Side-chain swaps in a minibinder for a HIRAN protein

A glutamate stands at the rim of a patch of leucines and aromatic rings on the target, the HIRAN protein from Thioalkalivibrio, placing a negative charge beside a nonpolar surface.

Target sequence: MEHDMSPKHTPSQALRIPTLAGYARRPRNRSGANGTYLQRLPLAGFEHHDARRLWPYLRTGQALLLSREFSNPVDPRAVRITWLGEHLGYLPRADNLLASDLLDHGAEIIARIHDLRESEDPWERITLNVYLTRSGRSSIPSLILMPSDARHL

Starting minibinder, 69 residues: SPLVKISKKRLRIRLRIGQDYLDEDAEDEEDKAVLAYIKEQIKAASGEDTEGMSISELRDAIKRLLAAL

In silico complex, binder last:
């Protein structure tokens, strides 16, 4: 079973790449320090990017940065997942509406590796949690904090 | 060293991220896997053996590499 929806084209522009400051180390001590939990998702596109090469360095609890890929020709809501500036994959196309909407409204969201599993199915290898950080919450209307596709808790 | 086809721009970004990580002060607990990755990036870029390097030595190595780019 594969749901790799990662884009095959490199957009010519509108790619939002995090700044160097955005790659700074994030607190790793407690899950409450991350902010408000939003979603738990698998990483999409494992085999098409750098996650295989970086596998020996990945650990549960590590911070992952999320950034919008506005000009993605396959998925206009694409959200890239990077670790220390390295492209690991994307949020699943089917489940990226909340994260993409939050990023587009200037919210600060972060992911952390929840589970790492050696599996022949690339969709099972990396599971991550997505959080709205404390600073991101103050800049977002409370209505947007209701999960869009997870708004049916 | 044989072969890492990485652009200078990408290498500069990797080194700057490593520099920022190593410059954070309150290290109650360092992520050993991140440190291993940074050491490997420095080794790949410089050929230096990074296994025994202290945090201070790693910072200095990154400064030298960035200055050479």
């Amino acid at each position: 079973m594969e749901h790799d929806m990662s884009p095959k084209h490199t957009p010519s522009q509108a790619l939002r790449i995090p700044t160097l400051a955005g790659y700074a180390r994030r607190p790793r001590n407690r899950s409450g320090a991350n902010g408000t939990y939003l979603q738990r998702l698998p990483l999409a596109g494992f085999e098409h990017h750098d996650a295989r090469r970086l596998w020996p360095y990945l650990r549960t609890g590590q911070a992952l940065l999320l950034s919008r890929e506005f000009s993605n020709p396959v998925d206009p809501r694409a959200v890239r997942i990077t670790w220390l500036g390295e492209h690991l994959g994307y949020l699943p196309r089917a489940d990226n509406l909340l994260a993409s909407d939050l990023l587009d409204h200037g919210a600060e969201i972060i992911a952390r590796i929840h589970d790492l599993r050696e599996s022949e199915d690339p969709w099972e290898r990396i599971t991550l949690n997505v959080y709205l950080t404390r600073s991101g919450r103050s800049s977002i209307p409370s209505l947007i904090l209701m999960p869009s596709d997870a708004r049916h808790l | 060293s044989p072969l890492v086809k990485i652009s200078k721009k990408r290498l500069r970004i990797r080194l700057r991220i490593g520099q920022d990580y190593l410059d954070e002060d309150a290290e109650d607990e360092e992520d050993k896997a991140v440190l291993a990755y940074i050491k490997e990036q420095i080794k790949a870029a410089s050929g230096e053996d990074t296994e025994g390097m202290s945090i201070s030595e790693l910072r200095d190595a990154i400064k030298r590499l960035l200055a050479a780019l």

Every structure and outcome here comes from computation, and nothing has been measured.

The glutamate is target E86. At the start, binder R14 in helix 1 forms a salt bridge with it, while lying near the like charge of target R53. Binder Y37 in helix 2 hydrogen-bonds to E86 and rests against target L54, Y57, W83 and L84. All swaps are in the binder, and each mutant is compared with the baseline, the best design so far.

R14→I + D28→T is predicted to be very harmful. Isoleucine cannot keep the salt bridge to target E86, while binder D28 is a loop residue with no steady partner. The lost charge pair is the likelier cause, but the mutant has no reliable pose in which to check this. The baseline stays.

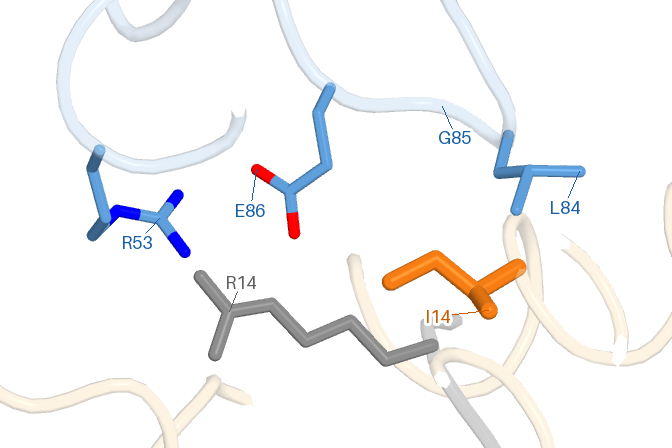
R14→I near target R53, L84 and E86, with the old side chain gray, the new one orange and target residues blue. Dashes in these pictures mark polar contacts in a single prediction; the discussion ignores those that don't recur across predictions.

With V34→A alone, predicted affinity falls sharply, and the swap is dropped. The valine in helix 2 lies against target L84, and with alanine the binder cannot be placed confidently. A single methyl group is probably too small to cover that leucine.

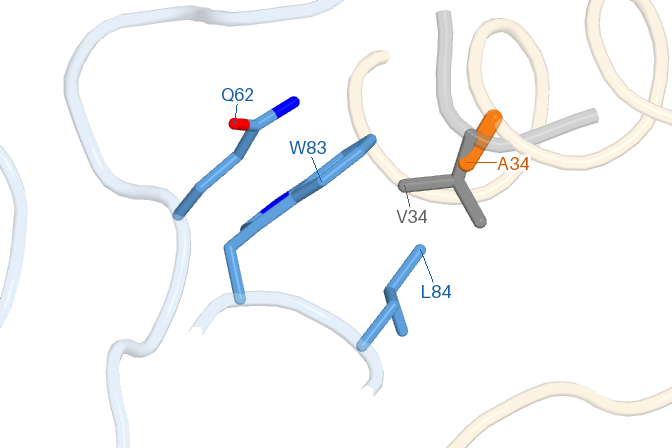
V34→A laid onto the baseline pose, near target Q62, W83 and L84.

R14→N + E30→Q is expected to be a weaker binder and is set aside. Its pose is uncertain. Binder E30 has no regular contact in the baseline, so suspicion again falls on position 14, where asparagine is polar but offers target E86 no positive charge.

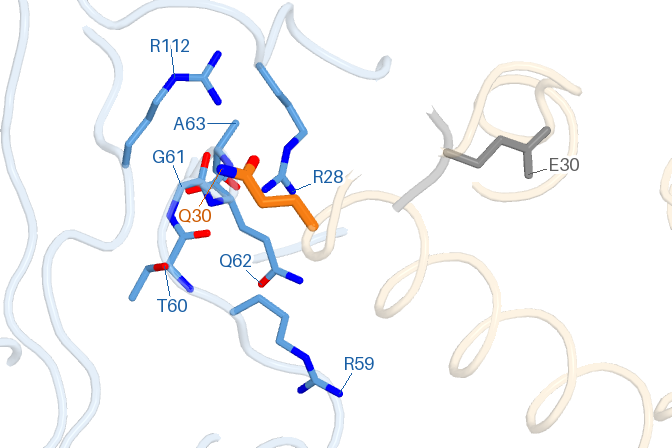
E30→Q laid onto the baseline pose, near target R59, T60 and Q62.

S1→P is predicted to be harmful and is not kept. The serine at the binder's N-terminus has no steady hold on the target, yet the mutant lacks a dependable pose. The contacts do not explain this.

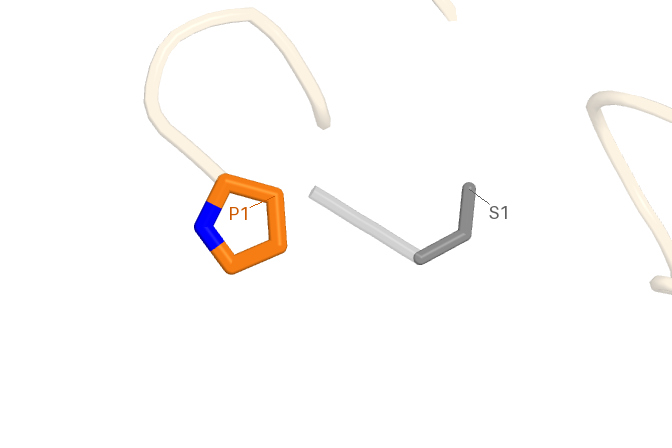
S1→P laid onto the baseline pose, with no target residue close enough to draw.

Under R10→T + E30→A, the modelled interaction gets weaker. Binder R10 in helix 1 grazes target E86, and threonine gives up that contact. The pose shifts, with the new alanine brushing target R59, T60 and Q62. These light touches may not repay the loss of a positive charge near E86. Neither swap is kept.

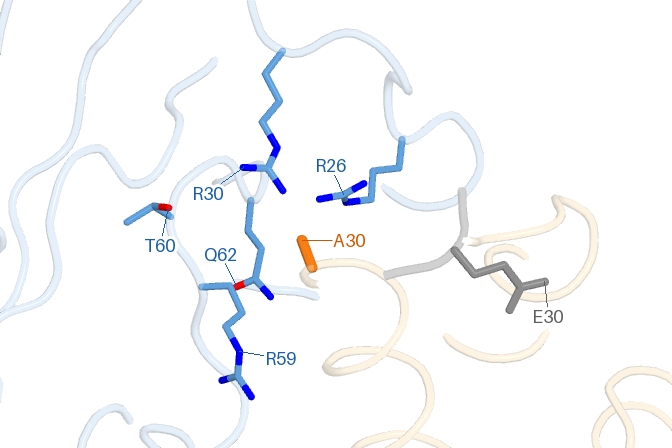
E30→A near target R59, T60 and Q62, with the old binder laid onto the new pose.

R14→Y + A33→P is expected to be a much weaker binder and is discarded. No trustworthy pose emerges. Tyrosine removes the charge that pairs with target E86, and proline, which can distort a helix, replaces an alanine nestled against target Y57 and R59. Either swap could be responsible.

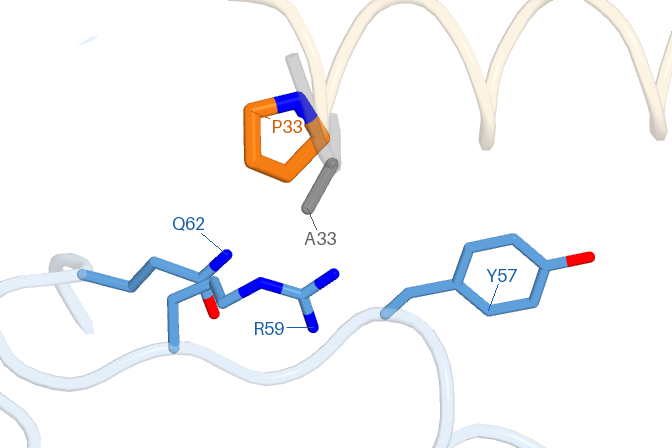
A33→P laid onto the baseline pose, near target Y57, R59 and Q62.

With S1→P + D28→G + K43→R, predicted affinity rises. None of these positions holds the target before or after, so direct contacts give no explanation, although the pose shifts. Glycine might let the loop before helix 2 settle differently. Since S1→P alone is predicted to be harmful, the gain presumably needs at least one of its companions. All three enter the baseline.

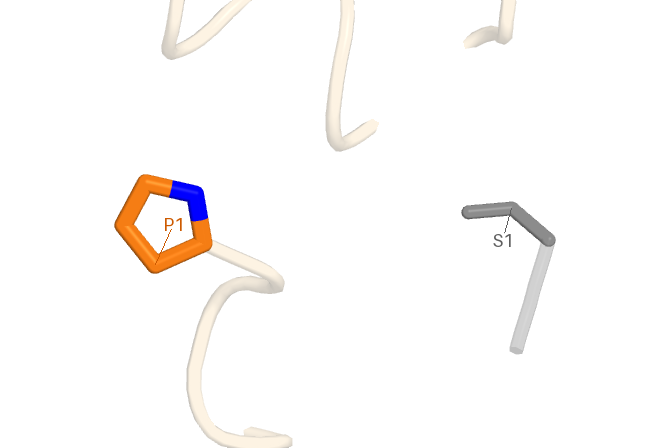
S1→P with the old binder laid onto the new pose and no target residue within drawing range.

P1→S + Q41→A + R43→A makes the modelled interaction far weaker, and the baseline stands. Of these binder residues, only Q41 in helix 2 reaches the target, skimming E86. That slight contact hardly accounts for so large a loss, and the mutant's pose is too uncertain to say more.

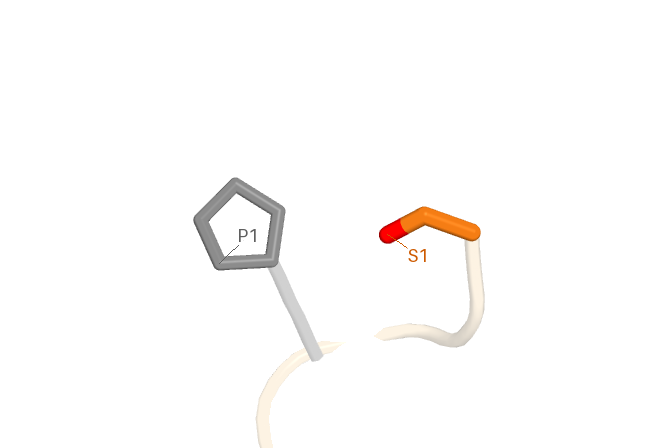
P1→S laid onto the baseline pose, with no target residue nearby to show.

For E29→H + Y37→F + Q41→M, predicted affinity falls steeply, and the swaps are not carried on. Phenylalanine keeps the ring that fits the target's nonpolar patch but lacks the hydroxyl that bonds to target E86. Methionine removes another polar group near that glutamate, while binder E29 has no steady contact to lose. The hydroxyl may well matter, but the swaps come together and yield no reliable pose.

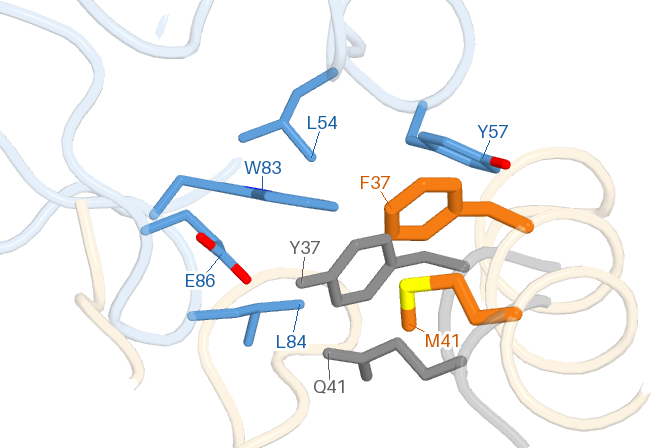
Y37→F + Q41→M laid onto the baseline pose, among target L54, Y57, W83, L84 and E86.

R10→N is predicted to be strongly harmful. In the current baseline, binder R10 has gone from grazing target E86 to forming a salt bridge with it. The shorter, neutral asparagine makes no lasting contact, and the pose moves. This single swap suggests that reach and positive charge are valuable here, and the arginine stays.

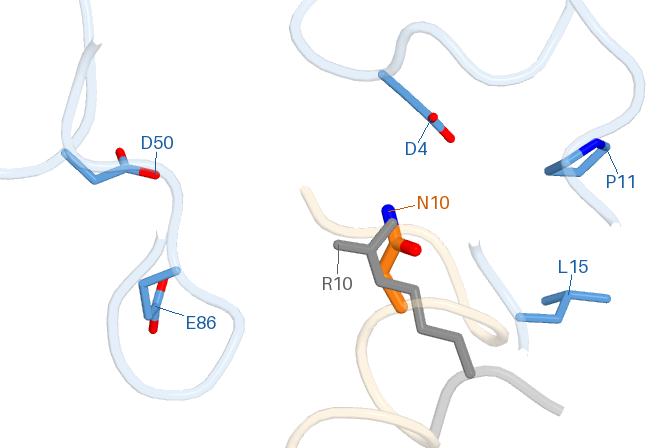
R10→N with target D4, D50 and E86 among the residues drawn.

G18→Y + L65→I is expected to be a much stronger binder. Glycine in helix 1 offers the target nothing, whereas tyrosine lies against target L84. Binder position 65, in helix 3, stays out of contact. As the pose shifts, binder R14 meets target G85 and escapes the like charge of target R53, binder I17 settles on target Y23, and binder E30 on target R59. Fuller burial of L84 is a plausible cause, though the tyrosine is not tested alone. Both swaps join the baseline.

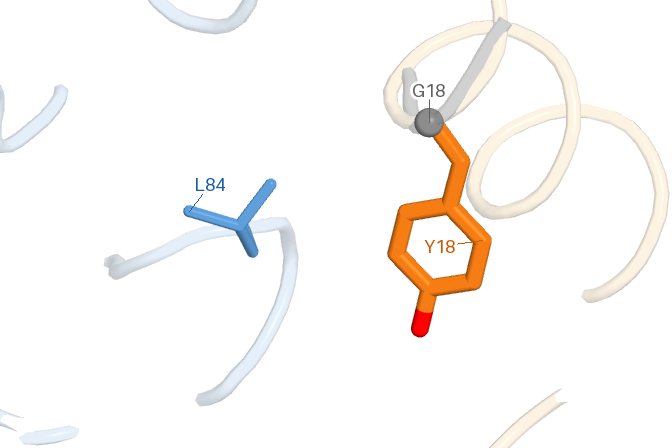
G18→Y beside target L84, with the old binder laid onto the new pose.

For D20→E + Y21→W + D25→L, the modelled interaction gets much weaker. The longer glutamate sits more firmly on target A24, but the ring at binder position 21 moves from target R26 to L84, and leucine loses a faint contact with target R30. In the altered pose, target Q62 loses its backbone hydrogen bond with binder E30 and its contact with binder V34. The bulkier helix 1 may be pushing helix 2 out of place. The baseline is unchanged.

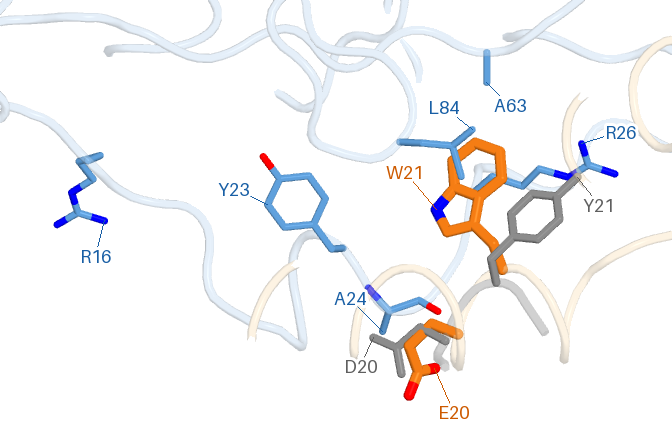
Y21→W + D20→E near target Y23, A24, R26 and L84.

A26→G + A33→K + A36→G is predicted to be very harmful and is dropped. Binder A33 and A36 both lie against target Y57, with A33 also meeting target R59, while binder A26 is a loop residue without a partner. Lysine could crowd this close fit and repel R59, and glycine could loosen helix 2. With no dependable pose, these remain guesses.

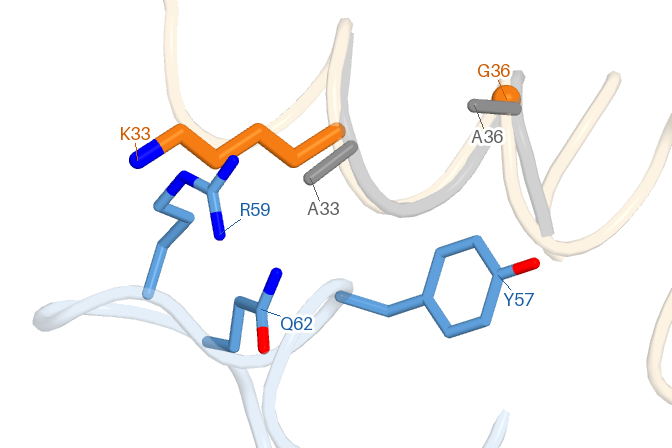
A33→K + A36→G laid onto the baseline pose, near target Y57, R59 and Q62.

With E24→D + E27→F + A33→P, predicted affinity falls. In the binder's loop, aspartate turns a glancing contact with target R26 into a salt bridge, and phenylalanine finds no partner. Proline still meets target Y57 and R59, but the pose shifts: binder I17 leaves target Y23, and binder E30 loses both target R59 and the backbone hydrogen bond to target Q62. Proline may disturb the start of helix 2 by more than the new bridge can offset. The baseline holds.

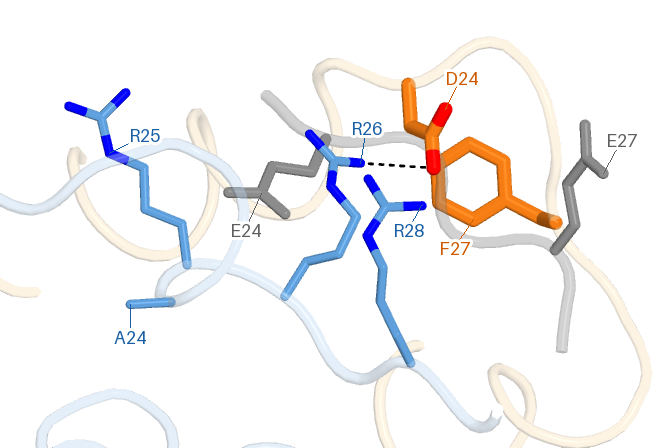
E24→D + E27→F near target A24, R25, R26 and R28.

Y18→L + D20→I + A36→W is predicted to be harmless, with no clear gain. Leucine still covers target L84, isoleucine goes beyond a light touch on target A24 to lie across L20, A21 and A24, and tryptophan reaches target P56 as well as Y57. Binder I17 also gains target L20 and A24. However, the shifted pose takes binder R14 off target G85 and back near R53, and parts binder E30 from target R59 and binder V34 from target Q62. Gains and losses seem to cancel, and the swaps are not adopted.

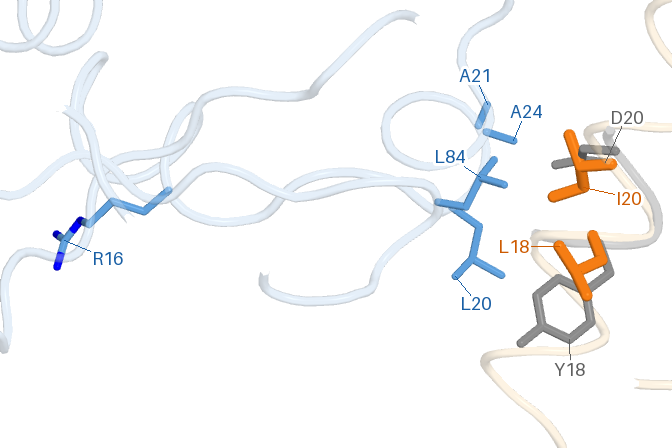
D20→I + Y18→L near target L20, A21, A24 and L84.

E27→D leaves predicted affinity about level. Neither acid holds the target from this loop position. Elsewhere, binder I17 picks up target L20 and binder E24 picks up target A24, without evident benefit. The baseline keeps its glutamate.

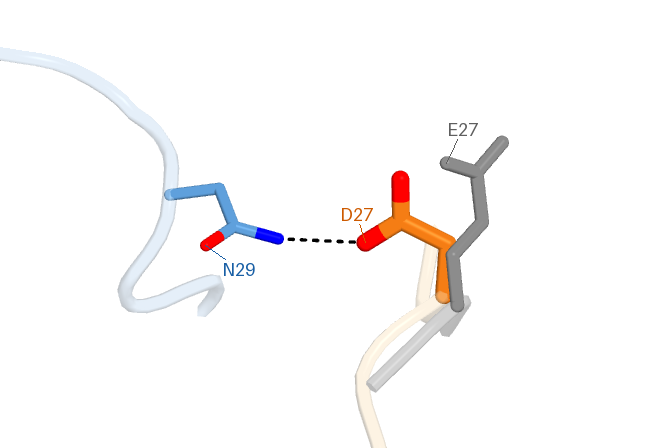
E27→D near target N29.

With I6→L, the modelled interaction gets stronger. Neither side chain has a steady target contact from this loop before helix 1, so the interface offers no reason. An effect on the binder's own packing is possible. The leucine is carried forward.

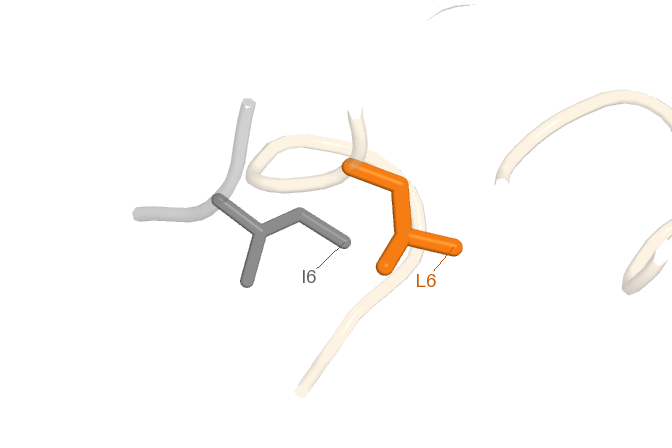
I6→L, with no target residue close enough to appear.

R14→E + D31→G + E40→D is expected to be a much weaker binder. In the baseline, binder R14 rests on target G85 and E86 and forms a salt bridge with the latter, so glutamate would set acid against acid. In helix 2, glycine cannot keep the salt bridges from binder D31 to target R26 and R28, while binder E40 has only a faint contact with target Y57 to lose. The broken charge pairs probably drive the loss, but no single swap can be blamed, and the mutant has no reliable pose. None of the swaps is kept.

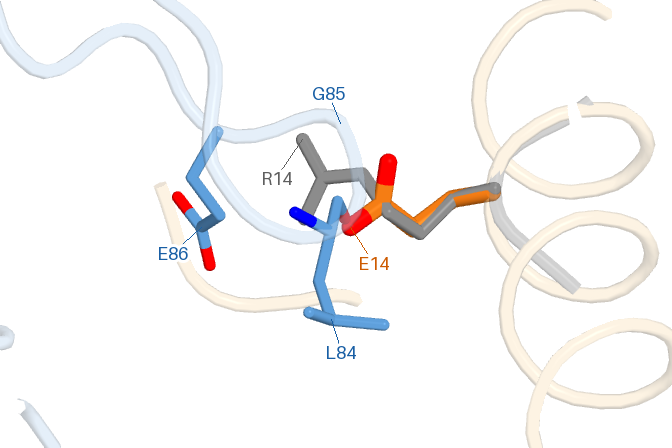
R14→E laid onto the baseline pose, near target L84, G85 and E86.

The baseline reached with I6→L is the best design overall and is expected to be a much stronger binder than the start, with a confidently predicted interface. It carries S1→P + I6→L + G18→Y + D28→G + K43→R + L65→I.

Final sequence: PPLVKLSKKRLRIRLRIYQDYLDEDAEGEEDKAVLAYIKEQIRAASGEDTEGMSISELRDAIKRILAAL

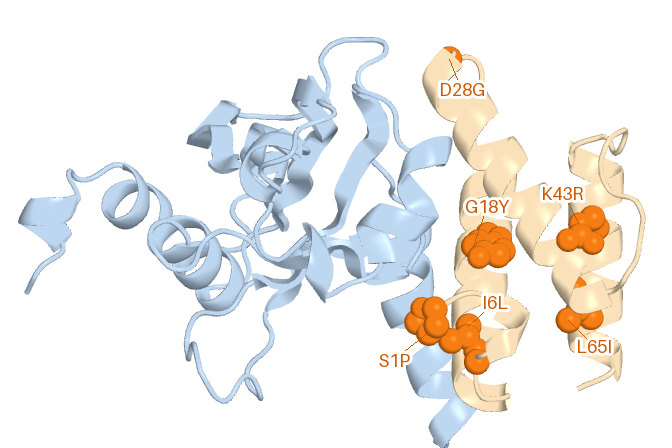
The whole final complex, with the target pale blue, the binder pale orange and side chains that differ from the start as orange spheres.

The predictions favor a binder that gives target E86 polar partners and surrounds target L84 with nonpolar ones. For E86, that means arginine at binder position 14 and tyrosine at 37, whose ring also covers the neighboring patch. Every mutant that replaces either fares worse, though always alongside other swaps. Arginine is also favored at binder position 10, although its salt bridge is not a steady feature of the final model. Around L84, the models prefer valine over alanine at binder position 34, and a sizeable hydrophobic side chain at 18, tyrosine or possibly leucine, next to binder I17 and Y21.

At the edges of the final model, binder A33 and A36 lie against target Y57, binder E30 makes a backbone hydrogen bond with target Q62, and the acid of binder D31 pairs with target R26 and R28. Alanine looks safest at binder position 33, while 36 appears to have room for a large ring. The predictions argue against removing or reversing positive charge near target E86, shrinking binder V34, putting proline or glycine in the contact face of helix 2, and adding peripheral contacts at the cost of that helix's seat on target R59 and Q62.